The binder covers a surface of a DUF3305 domain-containing protein from Vibrionaceae where several beta strands lie beside a helix and the loop that follows it. It is a 63-residue minibinder that meets this surface with two helices.

Target sequence: MSQQHAARTILEKNEQIWSIECDLVSHEISTGIWVTTQWQLAGFNLSPDKVNERVTALQLHRDERTDYRFNLSSQQPKLFLILDNVEEDSQPNIVSLTASQSVAGQYMDGDYLVLSNDMPLPVQAWMEAFIGRHGELLEQRRKKRKGAGRASGN

Starting binder sequence: GREEYIAILKALIEQDQNNLFLIAYMIRKAEGDGGDIRRLEKRYRAIEAQAFAFQAALREAQQ

This is the structural model for those sequences.
């Protein structure tokens, strides 16, 4: 096995997958007697035309719909970017981009860096369509199951 | 310049505040499940201290 990474591609956008370039930048910040490198997720490019290390797929999952509804209902919906390998001179590695606070929160108990910024309006609309498509199918079947099987955050 | 530095500090503070919210959320979940929250609490305190330092730097930059 060579040291080549998995093939980097821009996936064709559909109802569940959107390849997004994350504007990941670093700053050197002096606080007191020390200088630290601070990473910032400064924004998003929704139509990347070239593959690079900042491009990642935002993938929607049916079992995360309750989290998506929670996020979209907040005063300022967010996308969360999870990074690892943030220690030193190399650019951090993107682990995941997610709209689920439960997913992002799971990385807080580890050696990960979680960044966030405002969810772009086109992404909000796309996510609303996803929720409506799957949520309305469940509602049309009526809630006779009282189903924990479709519980939020799972 | 100074204006850009101020904007960066504000963004970093907001980012830390969002992460404090996420950690508080996870602490509540772990407590409900009887889970160990020590790593989460340590992380919370570290981010809280960092946000405090950024806020102090911001006040100095805005003088």
């Amino acid at each position: 096995m060579s040291q080549q990474h998995a093939a980097r591609t821009i996936l064709e956008k559909n109802e569940q997958i959107w390849s997004i370039e994350c504007d990941l930048v670093s700053h050197e910040i002096s606080t007191g007697i020390w200088v630290t490198t601070q990473w910032q997720l400064a924004g998003f490019n929704l139509s990347p035309d070239k593959v690079n290390e900042r491009v990642t797929a935002l993938q929607l999952h049916r079992d995360e719909r309750t989290d998506y509804r929670f996020n979209l209902s907040s005063q300022q919906p967010k996308l969360f970017l999870i990074l690892d390998n943030v220690e030193e001179d190399s650019q951090p590695n993107i682990v995941s981009l997610t709209a689920s606070q439960s997913v992002a929160g799971q990385y807080m108990d580890g050696d990960y860096l979680v960044l966030s910024n405002d969810m772009p309006l086109p992404v909000q609309a796309w996510m609303e369509a996803f929720i409506g498509r799957h949520g309305e199918l469940l509602e049309q079947r009526r809630k006779k199951r009282k189903g924990a099987g479709r519980a939020s955050g799972n | 310049g100074r204006e850009e530095y101020i904007a960066i500090l504000k963004a970093l503070i907001e980012q830390d505040q969002n992460n404090l919210f996420l950690i508080a959320y996870m602490i509540r979940k772990a407590e409900g499940d009887g889970g160990d929250i020590r790593r989460l609490e340590k992380r919370y305190r570290a981010i809280e201290a960092q946000a405090f330092a950024f806020q102090a730097a911001l006040r100095e930059a805005q003088q």

All structures and effects on binding below were computed from a model's assessment of the interface, not measured. Each mutant was built on the running best, initially the starting design.

## Mutant 1: L22N

Leu22, in the binder's first helix, lay against the target's Gln101, Ala104 and Met108. Versus the running best, the L22N variant was predicted to bind more weakly.

Asn22 left those residues and touched target Phe80 instead, while some contacts shifted elsewhere. A small polar amide was probably a poor replacement for leucine on this largely nonpolar patch.

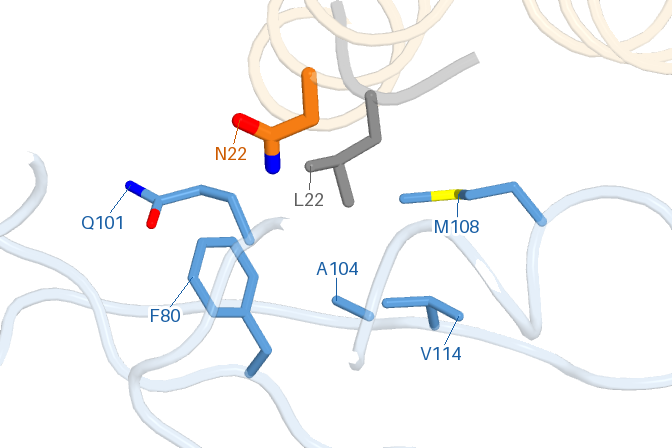
L22N near target Phe80, Gln101, Ala104 and Met108, with the old side chain gray, the new one orange and target residues blue. Here and below, any dashes link polar atoms that lie close in one sampled model; the text follows the consensus of the predictions, so the two can differ.

## Mutant 2: R43W

Arg43, in the binder's second helix, hydrogen-bonded to the target backbone at Met108, Gly110 and Tyr112. R43W left the binder on par with the running best in predicted binding and was not kept.

Trp43 rested against target Met108 and Gly110 without those bonds. Its broad ring may have compensated, although other contacts changed too, including a new bond from binder Gln15 to the backbone of target Leu41.

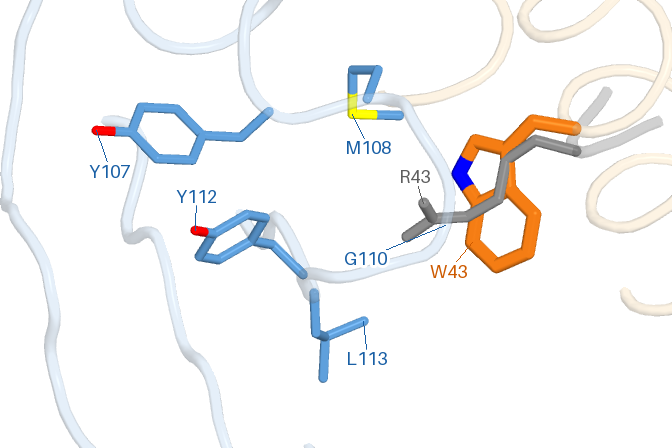
R43W with target Met108, Gly110 and Tyr112.

## Mutant 3: L40D

Binder Leu40, in the second helix, contacted target Met108 and Asp109. In this model, L40D appeared to leave the binder worse at binding.

Asp40 found no lasting contact, and binder Arg39 and Arg43 lost hydrogen bonds to the backbone of the target loop. The edit likely both uncovered the methionine and put a repelling charge near target Asp109.

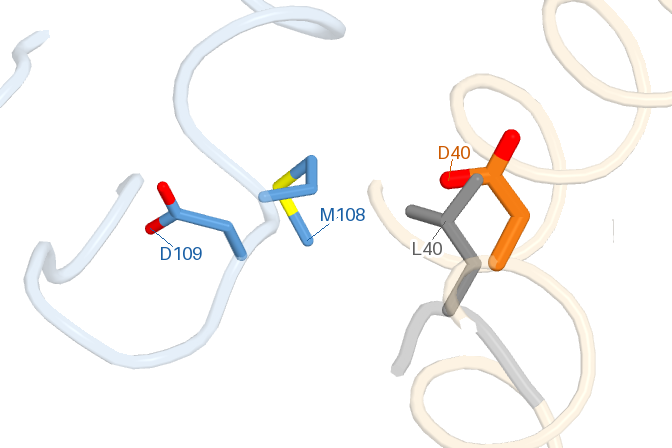
L40D beside target Met108 and Asp109.

## Mutant 4: R43K

This edit replaced binder Arg43, with its bonds to the target backbone, by another long, positive residue. In computed binding, R43K was neither a gain nor a loss, so arginine stayed.

Lys43 still bonded to the backbone of target Gly110 and Tyr112, and it leaned on Met108 instead of bonding to it. The arginine's guanidinium group was apparently dispensable.

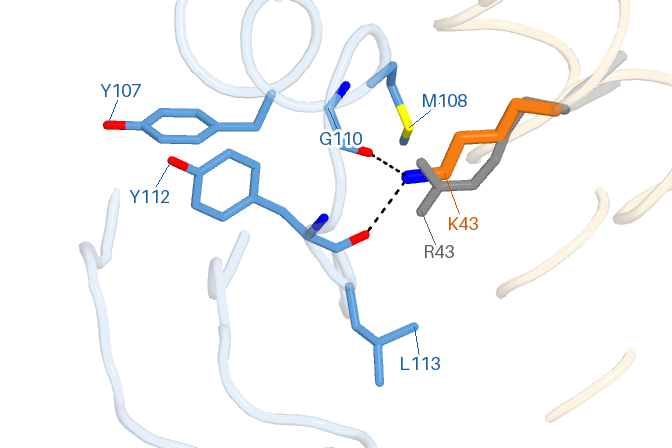
R43K with target Met108, Gly110 and Tyr112.

## Mutant 5: D36A

Asp36, in the binder's second helix, had no consistent contact with the target. The model suggested that D36A enhanced recognition, and this mutant became the running best.

Ala36 only grazed target Asp109, and binder Arg39 lost its bond to that residue's backbone, so new contacts hardly explain the gain. Removing a negative charge near Asp109 may have eased repulsion, and alanine also suits a helix better than aspartate does.

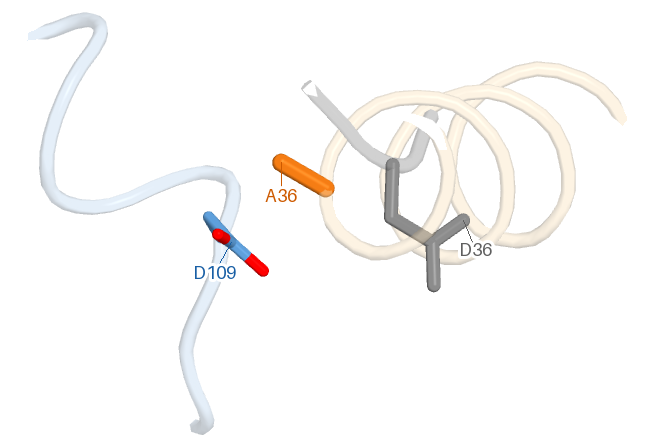
D36A near target Asp109.

## Mutant 6: I23Q

Binder Ile23, in the first helix, sat against target Met108. Compared with the running best, now carrying D36A, the I23Q variant was predicted to bind far more weakly.

The model could not place this mutant reliably, so its contacts are unknown. Plausibly, burying a polar amide against methionine cost it hydrogen bonds to water that nothing replaced.

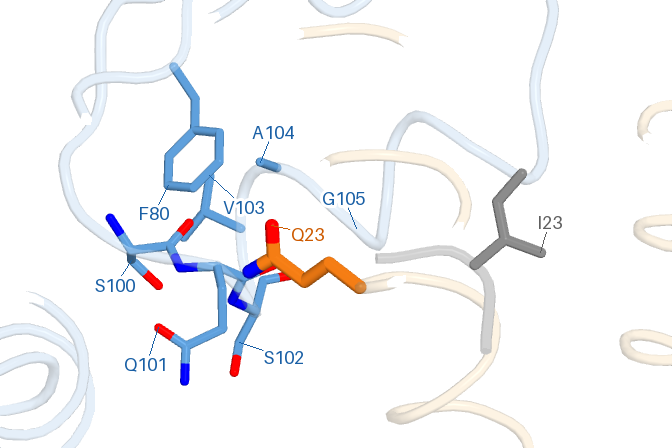
I23Q laid onto the earlier design's pose, with target Phe80, Gln101, Ala104 and Gly105.

## Mutant 7: F54N

Binder Phe54, in the second helix, covered Ile29, Thr31 and Gln38 on the target's strands. F54N made a binder expected to match the running best, and it was not carried forward.

Asn54 hydrogen-bonded to target Gln38, while binder Leu12 and Gln50 gained packing against target Gln40 and Gln38, respectively. These contacts may have offset the loss of the ring.

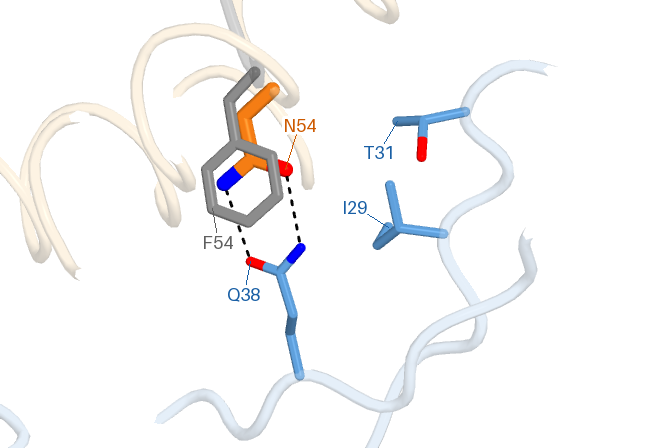
F54N with target Ile29, Thr31 and Gln38.

## Mutant 8: M26H

Met26, in the binder's first helix, lay across Gly105 and Gln106 of the target helix. As modelled, M26H left the binder worse at binding.

His26 touched the same residues, so the contacts alone do not explain the loss. A flexible, nonpolar methionine may fit the shallow surface over a glycine better than a rigid, polar ring.

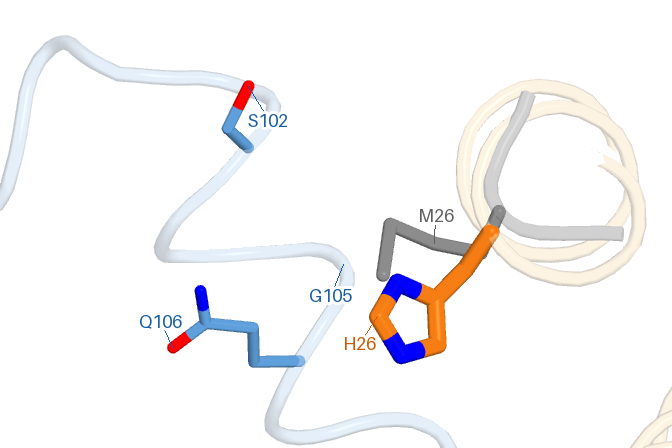
M26H beside target Gly105 and Gln106.

## Mutant 9: R43K

Binder Arg43, still bonded to the backbone of target Met108, Gly110 and Tyr112, was changed to lysine again, now alongside D36A. Predicted binding neither rose nor fell, and the running best stood.

This time Lys43 kept only the bond to target Gly110, further suggesting that the full set of bonds was unnecessary.

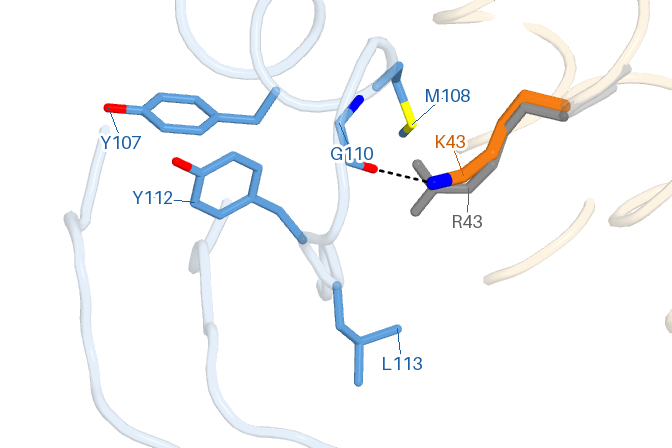
R43K in the D36A background, with target Met108, Gly110 and Tyr112.

## Mutant 10: I23W

Here binder Ile23, which touched target Met108, became a much larger aromatic residue. The model suggested that I23W severely hindered recognition.

Trp23 still reached Met108, but binder Glu14 lost its salt bridge to target Lys78, binder Asn18 its bond to target Ser116, and binder Asn19 its packing against target Met108. The bulky ring probably disturbed how the first helix was seated.

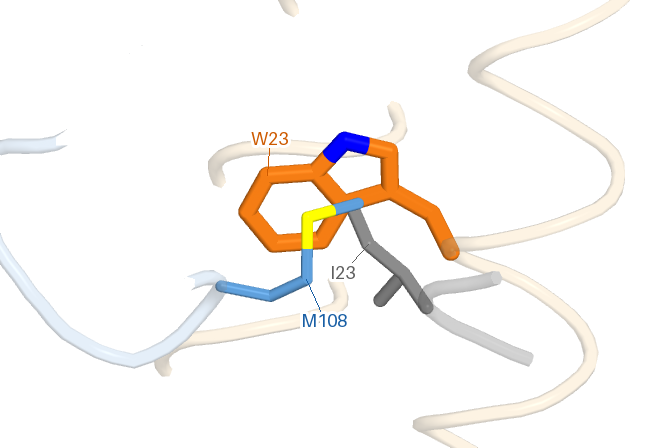
I23W against target Met108.

## Mutant 11: K29E

Binder Lys29, in the first helix, only brushed target Ser102. The K29E variant and the running best were predicted to bind about equally, and lysine was retained.

Glu29 made no persistent target contact. This position was probably too peripheral for a charge reversal to matter.

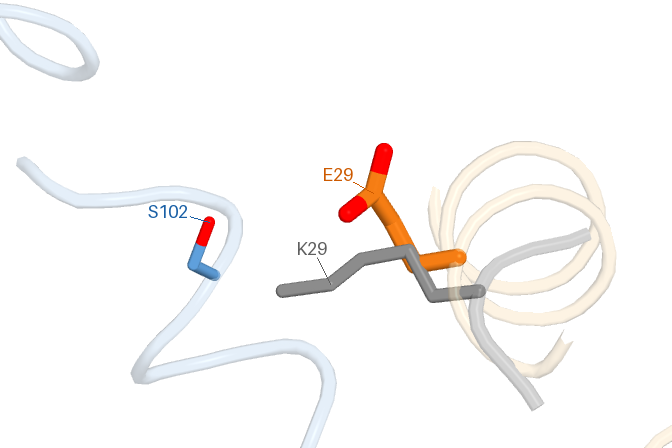
K29E near target Ser102.

## Mutant 12: A36R

Binder Ala36 made only glancing contact with target Asp109. A36R left the binder level with the running best in computed binding, so alanine stayed.

Arg36 lay against Asp109 and formed a salt bridge with it, perhaps too exposed to water to add much. With alanine and arginine performing alike, what mattered here was probably the absence of aspartate.

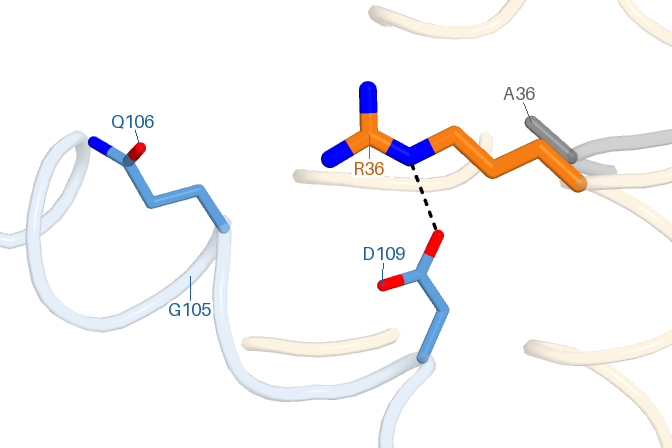
A36R with target Gly105, Gln106 and Asp109.

## Mutant 13: I8R

Ile8, early in the binder's first helix, rested on His27 in a target strand. In this model, I8R appeared to weaken binding.

Arg8 kept that contact and added a hydrogen bond to the histidine, so no lost contact explains the result. The bond may not have repaid the cost of restraining and partly desolvating a long, charged side chain.

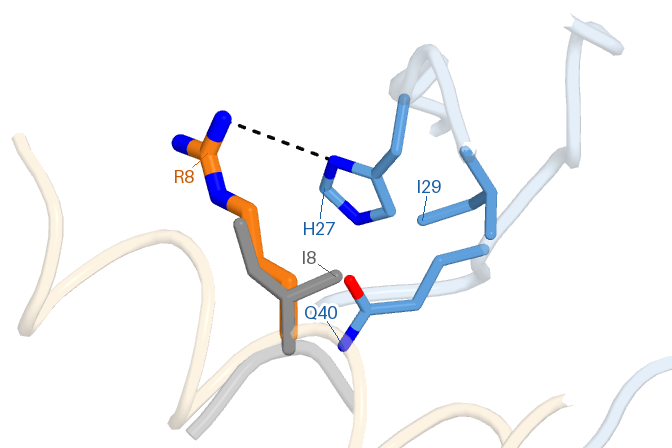
I8R with target His27, Ile29 and Gln40.

## Mutant 14: Y25M

Binder Tyr25, in the first helix, touched target Gln101 and Ser102 and hydrogen-bonded to the serine. In predicted binding, Y25M was an improvement, and it joined D36A in the running best.

Met25 kept only the Gln101 contact. Elsewhere, binder Gln15 gained a bond to the backbone of target Ser116, and binder Arg43 settled against target Met108. A slimmer, flexible side chain may have let the helices seat better.

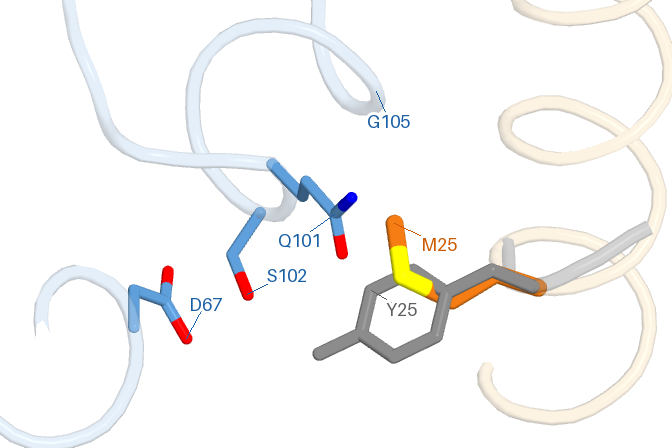
Y25M with target Asp67, Gln101, Ser102 and Gly105.

## Mutant 15: I23L

Binder Ile23, still against target Met108, was exchanged for its isomer. The model suggested that I23L did not appreciably affect recognition, and the edit was not kept.

Leu23 preserved the contact, although binder Gln15 lost its bond to target Ser116. Similar size and hydrophobicity likely let leucine fit where glutamine and tryptophan had not.

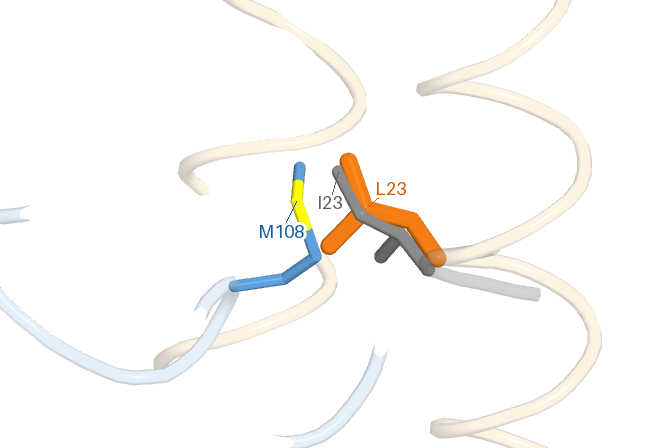
I23L against target Met108.

## Mutant 16: R43P

Binder Arg43 now leaned on target Met108 as well as bonding to the target backbone. Against the running best, the R43P variant was predicted to bind more weakly.

Pro43 scarcely reached target Met108 and Asp109, and the bond from binder Gln15 to target Ser116 disappeared. Since lysine and tryptophan were tolerated, the likely problems were proline's short reach and its tendency to distort helices.

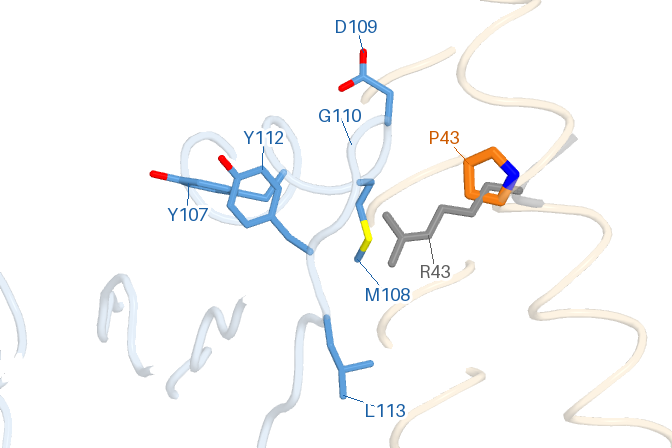
R43P with target Met108, Asp109, Gly110 and Tyr112.

## Mutant 17: N18V

Asn18, in the binder's first helix, hydrogen-bonded to Ser116 on a target strand. N18V made the binder superior to the running best in predicted binding and was carried forward.

Val18 gave up that bond and nestled against target Phe80, while binder Tyr5 lost contact with target Ile29. Covering an aromatic ring was probably worth more than a hydrogen bond that had to compete with water.

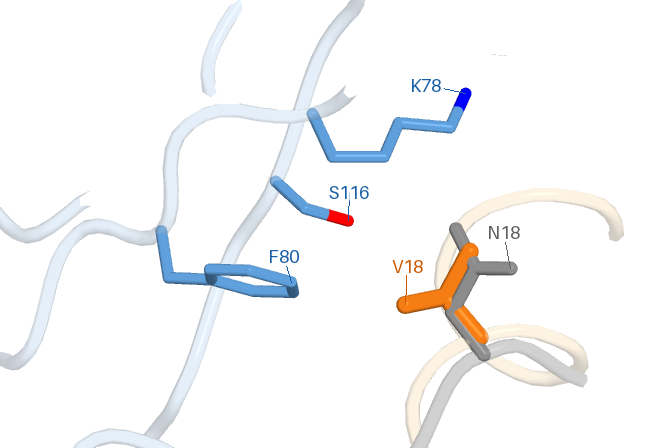
N18V with target Lys78, Phe80 and Ser116.

## Mutant 18: I23L

Binder Ile23, on target Met108, was again replaced by leucine, now with N18V present. In this model, the binder appeared no better or worse at binding, so isoleucine remained.

Leu23 held the same contact, while binder Arg43 stopped packing against Met108. The isomers again seemed interchangeable.

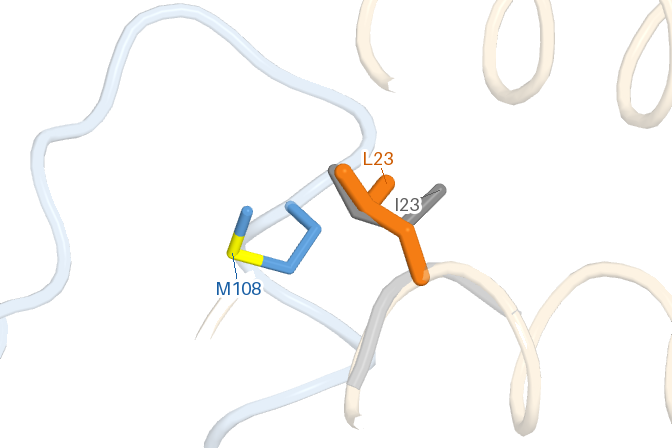
I23L in the N18V background, beside target Met108.

## What the predictions favored

The best design overall was N18V/Y25M/D36A. It was predicted to bind far better than the start, with a confidently modelled interface.

Final binder sequence: GREEYIAILKALIEQDQVNLFLIAMMIRKAEGDGGAIRRLEKRYRAIEAQAFAFQAALREAQQ

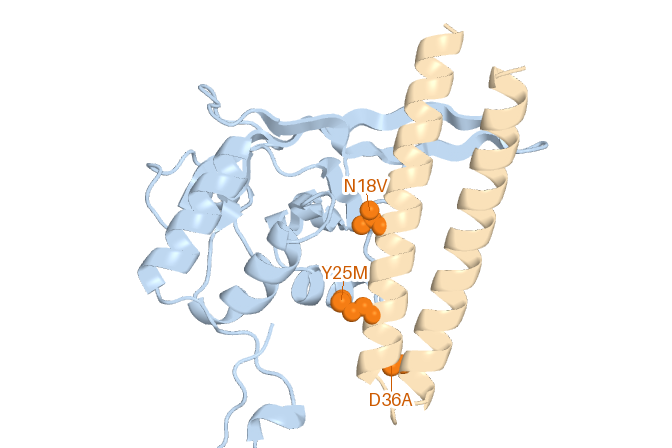
The final complex, with the target pale blue, the binder pale orange and the N18V/Y25M/D36A side chains as orange spheres.

The predictions favored medium-sized nonpolar side chains around target Met108, supplied by binder Leu22, Ile23 and Leu40. Position 23 was the most sensitive, accepting leucine but neither glutamine nor tryptophan. Along the binder's first helix, they also favored Ile8 on target His27, Val18 on target Phe80, and Met25 and Met26 on the target helix. At binder positions 8, 18 and 25, nonpolar residues outranked alternatives that made hydrogen bonds.

Binder position 43 accepted arginine, lysine or tryptophan, all long enough to reach the target loop, and positions 29 and 54 tolerated the edits tried. The salt bridges from binder Glu14 and Arg39, and the bonds from binder Gln15 and Asn19 to the target backbone, were present in the final design but never tested directly. The choices to avoid in the binder, according to these predictions, were polar residues in the nonpolar patch, excess bulk at 23, proline at 43, and aspartate at 36 or 40 near target Asp109.